Interviewer: The target is a helix-turn-helix domain-containing protein from Bacillus: MKLTAEMLPLIRACRGLSQNEFADYSGIPQARLSDIETGKISISDYYSGKLFLAIGKLKFDEKELNHIAELTELKK

The starting nanobody, numbered sequentially along its chain, is: EVQLVESGGGQVETGGSLRLSCQASGSTFSTMWVAWFRQRPGKEREFVATIFPSGRLITYGSSVKGRFTISRDNAKSTVYLQMNSLKPEDTAVYYCYAADRIPESWGQGTQVTVSS

Structure prediction before any mutation:
């Protein structure tokens, strides 16, 4: 399982966070987070780090992340 | 509370290999996902690899994919990072990070230096 751009809206929704709130929480500029989510830029190792740290602080576990990843596959 | 201790750092030549270990103290290791981060001189921390409790969900940073292998031994409460084909740009302090539904934990870091 990889952290994908399609997972990010679901990750933030699972904790009731808007895109702007999740951007603030993760320390990623909102414009960059929007570019990532829409596929305009890829997730760099730098941004992957910020996203995984946010995921850890928001206390996601493996079951939740697996379900989110599965949901992104169903939308295809 | 979980405490993490990294080991296995050191100096190696370009093309060499090192194996880092992150050993956890405490009873919750088997439910935690673990990640390796690194901080190169003058840079912010960046993602290296992560492994989830099942050992089946593994992600690598683009800069290390194909060269590094992460694994875990839940019986020993330890996560390993096998680093092969090392390059000077891999020189950094490597940090172990663990989290799940309990408070996150960081190790103190272990220095890896790759000489040219």

Designer: Every structure and outcome here comes from computational prediction of the interface rather than from measurement.

Interviewer: What happens with Ser54Thr in CDR2 together with Ala99Val in CDR3?

Designer: Predicted binding is about the same, so the starting design remains the parent sequence. Threonine keeps serine's side-chain hydrogen bond to target Glu62, trading a backbone hydrogen bond for packing. Valine, like alanine, only grazes the target around Gly56.

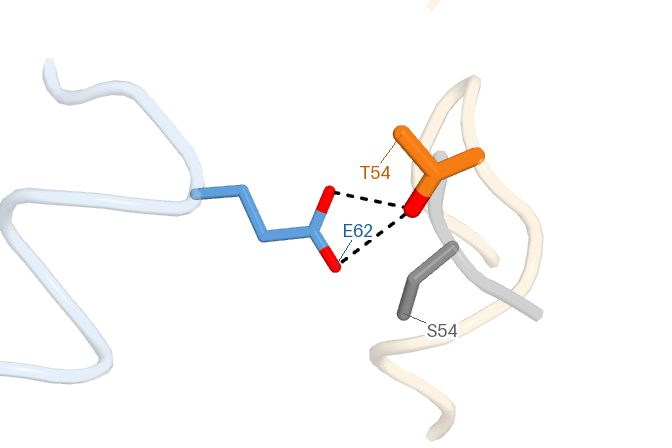
Ser54Thr beside target Glu62, with the old side chain gray, the new one orange and the target blue. The close-ups each come from a single predicted structure, whose polar contacts are dashed; some don't hold up in repeat predictions, and the text doesn't count them.

Interviewer: And Pro103Glu, in CDR3?

Designer: That is a predicted gain, and the mutant becomes the parent sequence. Proline has no consistent contact, while glutamate just reaches target Lys59. Opposite charges may help, though so light a contact is thin evidence. Binder Tyr97 also gains packing against target Gly56.

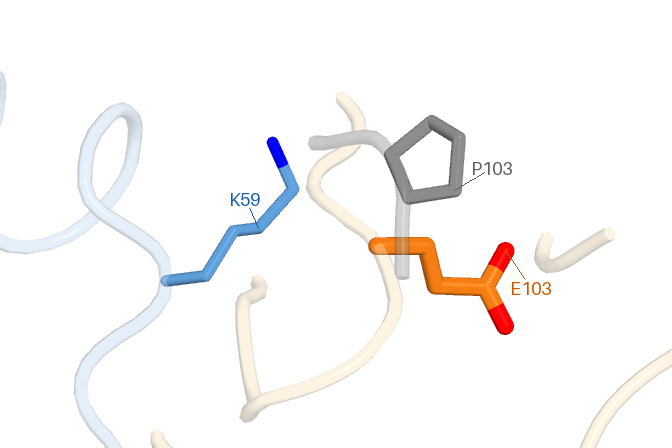
Pro103Glu with target Lys59.

Interviewer: What does Tyr97Ile do in the same loop?

Designer: It is predicted to bind far worse. Tyrosine lies against Leu53 and Gly56 on a target helix, a surface the shorter isoleucine may fail to cover. The mutant cannot be placed reliably, so its contacts are unknown.

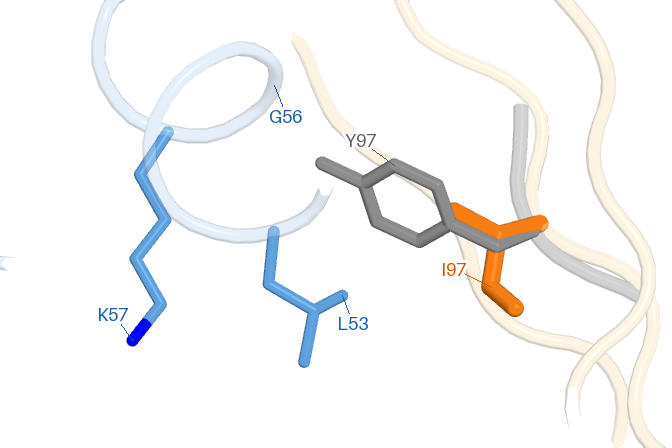
Tyr97Ile laid onto the earlier design's pose, with target Leu53, Gly56 and Lys57.

Interviewer: How about Phe52His in the binder's CDR2?

Designer: Computed binding drops sharply. Phenylalanine rests against target Met1, Glu62 and Leu65, and the more polar histidine probably suits that partly greasy patch poorly. There is no dependable model of the mutant's contacts to confirm this.

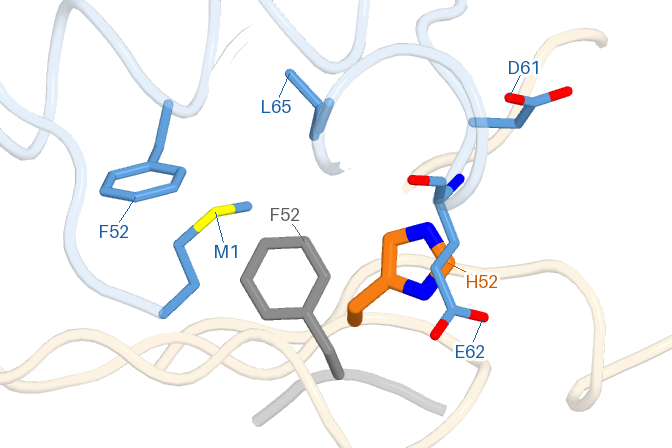
Binder Phe52His with target Met1, Phe52, Asp61, Glu62 and Leu65.

Interviewer: Back in CDR3, what about Glu103Asp?

Designer: Computed binding holds level, and glutamate stays. Both acids brush target Lys59, so their difference in length seems unimportant.

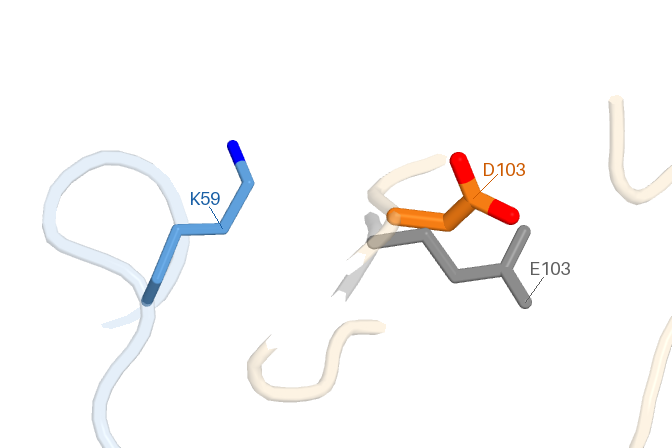
Glu103Asp near target Lys59.

Interviewer: What comes of Thr50Trp in CDR2?

Designer: The modelled interface deteriorates. Either residue touches target Phe52, but in the mutant, binder Trp33 loses its own contact with that ring. The added bulk may displace a useful neighbour.

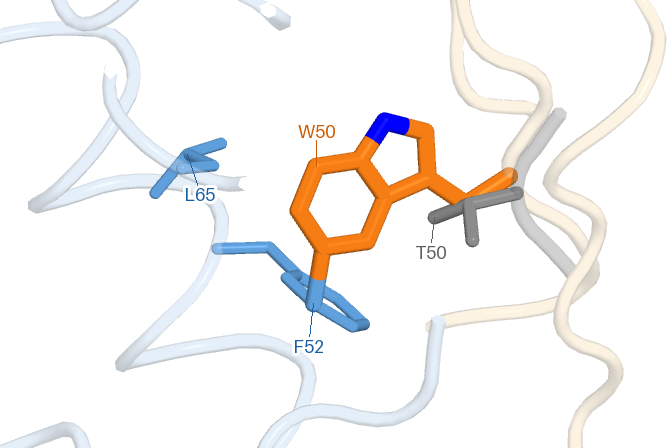
Thr50Trp with target Phe52 and Leu65.

Interviewer: And Ala99Ser with Arg101Lys, both in CDR3?

Designer: The pair is predicted to bind better, and both swaps enter the parent sequence. Where alanine rests on target Gly56, serine hydrogen-bonds to its backbone. Lysine reproduces arginine's contacts: a salt bridge to target Glu64, packing against Asp61 and proximity to the similarly charged Arg15. Binder Glu46 also gains packing against target Asp45. The new hydrogen bond is a plausible contributor, but neither swap can be credited alone.

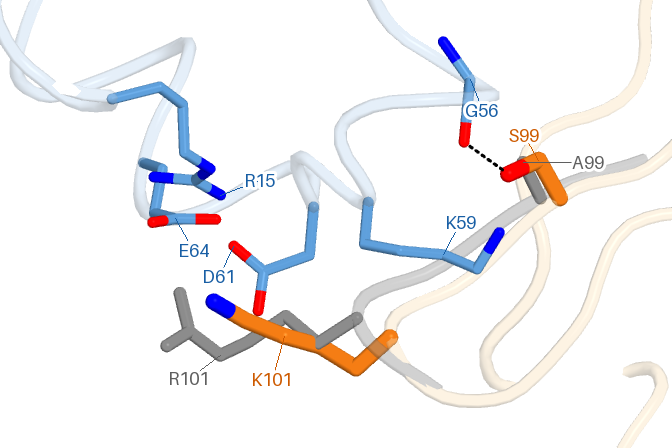
Arg101Lys and Ala99Ser with target Arg15, Gly56, Lys59, Asp61 and Glu64.

Interviewer: How does Ser54Asp fare?

Designer: It brings a large predicted loss. Serine's hydrogen bonds to target Glu62 vanish, and two negative charges now sit close together, probably repelling each other.

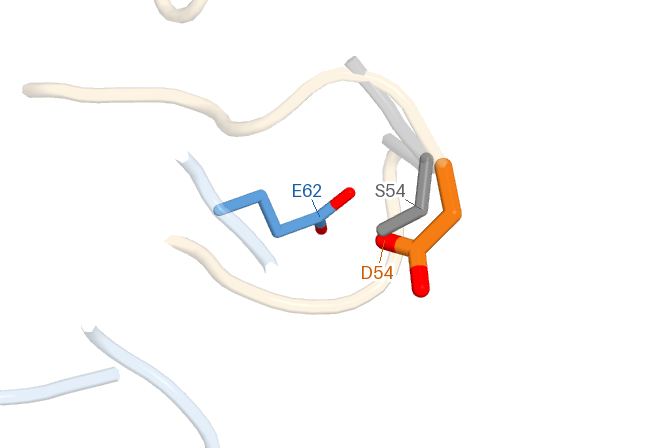
Ser54Asp beside target Glu62.

Interviewer: What about Leu57Ala, further along CDR2?

Designer: Predicted binding is essentially unchanged, so leucine stays. Alanine still touches target Met1 but no longer Glu62, and binder Phe52 loses contact with Met1. Leucine's bulk apparently contributes little.

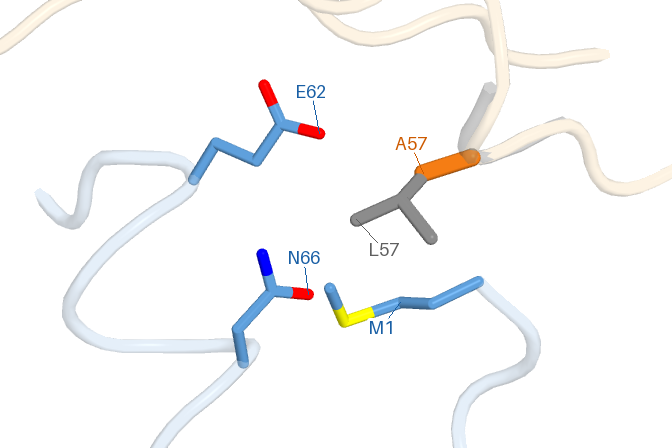
Leu57Ala with target Met1, Glu62 and Asn66.

Interviewer: In CDR1, what does Trp33Ile do?

Designer: Computed binding goes down steeply. Tryptophan spreads across target Phe52, Ile55 and Gly56, whereas isoleucine only skims Phe60, Asp61, Glu62 and Leu65. Binder Ser99 also loses its hydrogen bond, and binder Glu46 its packing. The broad ring seems to seat the nanobody against the helix.

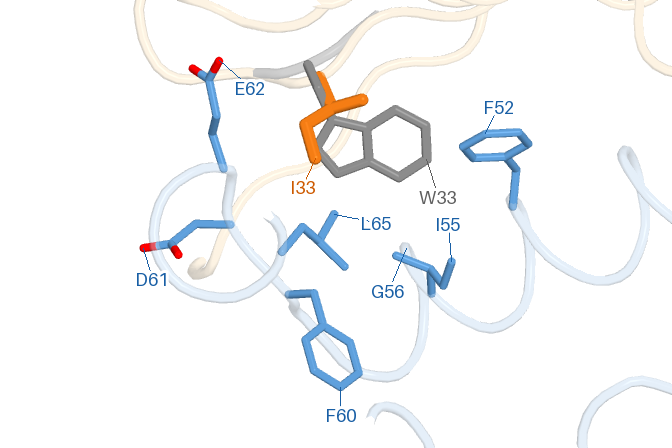
Trp33Ile with target Phe52, Ile55, Gly56, Phe60, Asp61, Glu62 and Leu65.

Interviewer: And Ser54Asn?

Designer: This mutant is predicted to bind worse. Asparagine hardly reaches target Glu62 and makes neither of serine's hydrogen bonds. An amide can donate such bonds, so geometry is the likely obstacle.

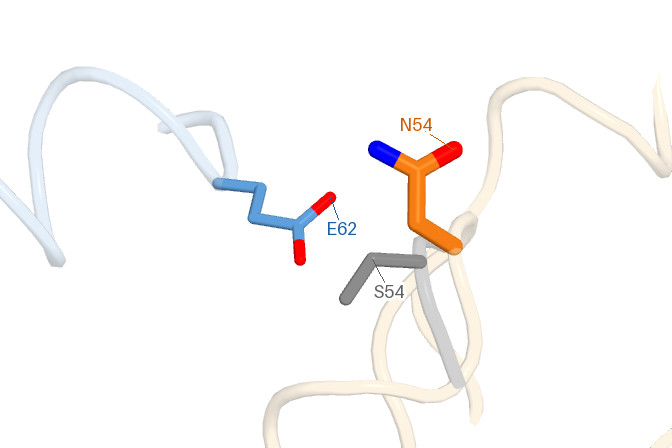
Ser54Asn next to target Glu62.

Interviewer: What about Ser54Arg?

Designer: The predicted loss is large. Arginine keeps the backbone hydrogen bond to target Glu62 but loses the side-chain one and forms no salt bridge. Binder Trp33 loses contact with target Ile55, although binder Lys101 gains a salt bridge to target Asp61. With only threonine matching serine, this position appears to want a small hydroxyl-bearing residue.

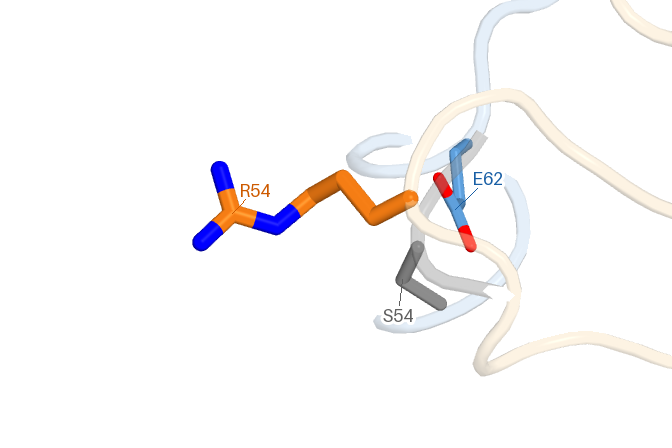
Ser54Arg with target Glu62.

Interviewer: How does Tyr97Trp turn out?

Designer: Computed binding goes down. Tyrosine touches target Leu53 in this parent sequence, while tryptophan covers both Leu53 and Gly56, and binder Lys101 gains a salt bridge to target Asp61. These contacts don't explain the loss.

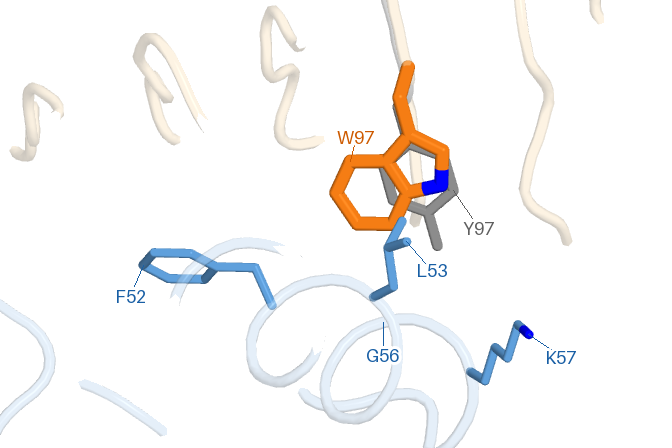
Tyr97Trp with target Phe52, Leu53, Gly56 and Lys57.

Interviewer: And Leu57Asn?

Designer: The modelled interface improves, making this the parent sequence. Asparagine keeps leucine's contact with target Met1 and adds hydrogen bonds to Glu62 and Asn66. Elsewhere, binder Phe47 gains packing against target Asp45, while binder Phe52 parts from Met1. Since alanine makes no difference here, the benefit probably comes from polar bonding rather than from removing leucine.

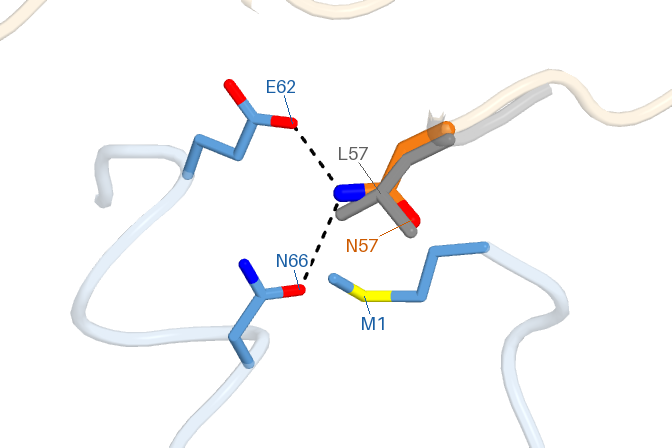
Leu57Asn among target Met1, Glu62 and Asn66.

Interviewer: What happens with Asn57Gly and Ser99Gly together?

Designer: Predicted binding stays about level, and neither swap is kept. Asparagine's bonds give way to a backbone-to-backbone hydrogen bond with target Met1, and position 99 loses its bond to target Gly56. Packing shifts too: binder Tyr97 and Glu104 meet Gly56, binder Phe52 trades target Phe52 for Met1, and binder Phe47 loses packing against target Asp45. The gains may offset the losses.

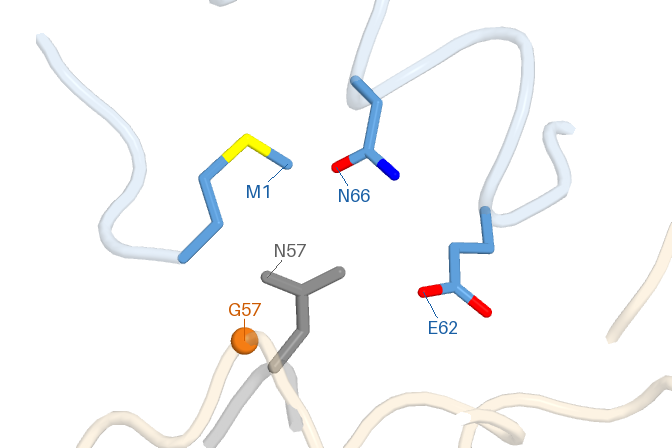
Asn57Gly with target Met1, Glu62 and Asn66.

Interviewer: What about Pro53Lys in CDR2?

Designer: That is a predicted loss. Proline's packing against target Glu62 is replaced by a backbone hydrogen bond, with no salt bridge, and binder Glu44 gains a hydrogen bond to target Tyr46. Perhaps proline's rigidity matters more by holding the loop in shape.

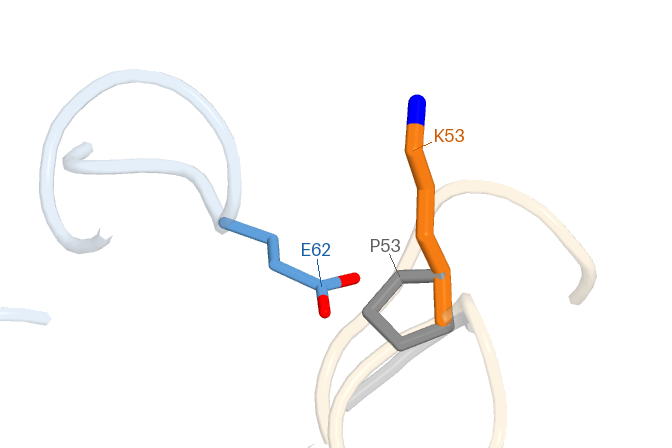
Pro53Lys beside target Glu62.

Interviewer: And Ile58Tyr, in the same loop?

Designer: Computed binding goes up, and the swap joins the parent sequence. Isoleucine only brushes target Met1, whereas tyrosine makes a backbone-to-backbone hydrogen bond with it. Contact between the two chains' Phe52 residues is lost. Since the new bond doesn't involve the ring, tyrosine may help by repositioning the backbone.

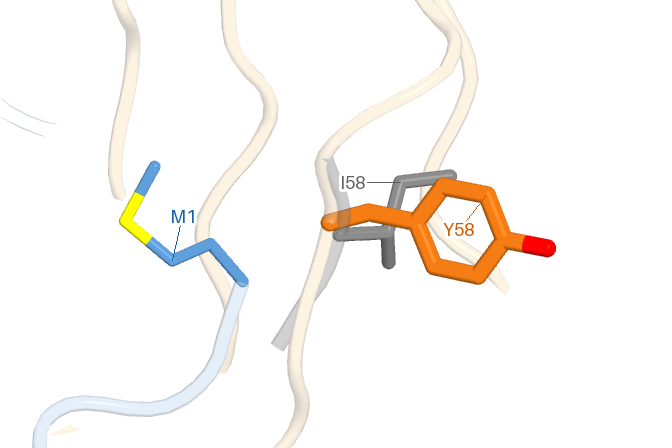
Ile58Tyr near target Met1.

Interviewer: What does Lys101Asn do in CDR3?

Designer: It is predicted to bind worse. Asparagine still lies against target Asp61 and removes the positive charge near Arg15, but gives up the salt bridge to Glu64. That bridge, which arginine also makes, seems to outweigh the repulsion.

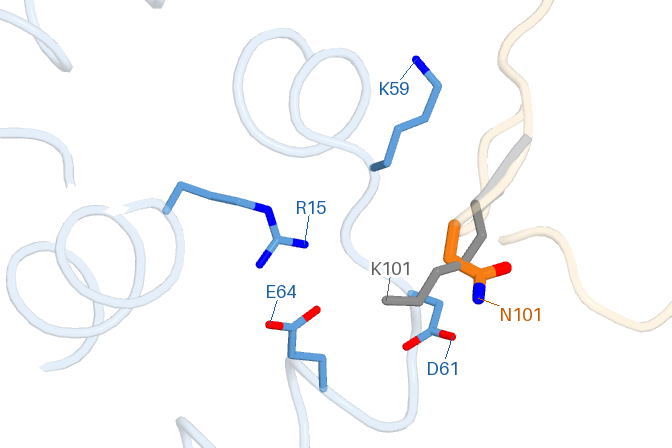
Lys101Asn with target Arg15, Lys59, Asp61 and Glu64.

Interviewer: Which design comes out best overall?

Designer: The one carrying Leu57Asn, Ile58Tyr, Ala99Ser, Arg101Lys and Pro103Glu, which is predicted to bind far better than the start: EVQLVESGGGQVETGGSLRLSCQASGSTFSTMWVAWFRQRPGKEREFVATIFPSGRNYTYGSSVKGRFTISRDNAKSTVYLQMNSLKPEDTAVYYCYASDKIEESWGQGTQVTVSS

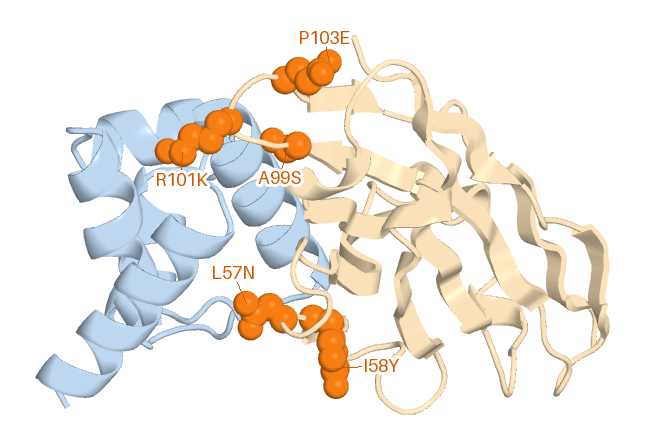
The whole final complex, with the target pale blue, the binder pale orange and side chains that differ from the start as orange spheres.

Interviewer: So what does this target want from a binder?

Designer: The predictions favor a particular set of aromatics: binder Trp33 across target Phe52, Ile55 and Gly56, binder Tyr97 on target Leu53, and binder Phe52 against target Glu62 and Leu65. The framework contributes contacts too, though no swap tests them. Its Phe37, Phe47 and Trp106 lie along the helix, and its Ser62 and Ser63 hydrogen-bond to target Asp45.

Around that core, they favor well-placed polar groups. In CDR2, that means a small hydroxyl at 54 for target Glu62, proline at 53, a hydrogen-bonding residue such as asparagine at 57, and tyrosine at 58 with its backbone bonded to target Met1. In CDR3, it means a positive residue at 101 for target Glu64 and an acid at 103 near target Lys59. Serine at 99 is favored together with lysine at 101.

They argue against isoleucine at 33 or 97, histidine at 52 and tryptophan at 50 or 97. Lysine at 53, asparagine at 101 and charged or amide side chains at 54 also bring predicted losses, even where a charge looks complementary to the target.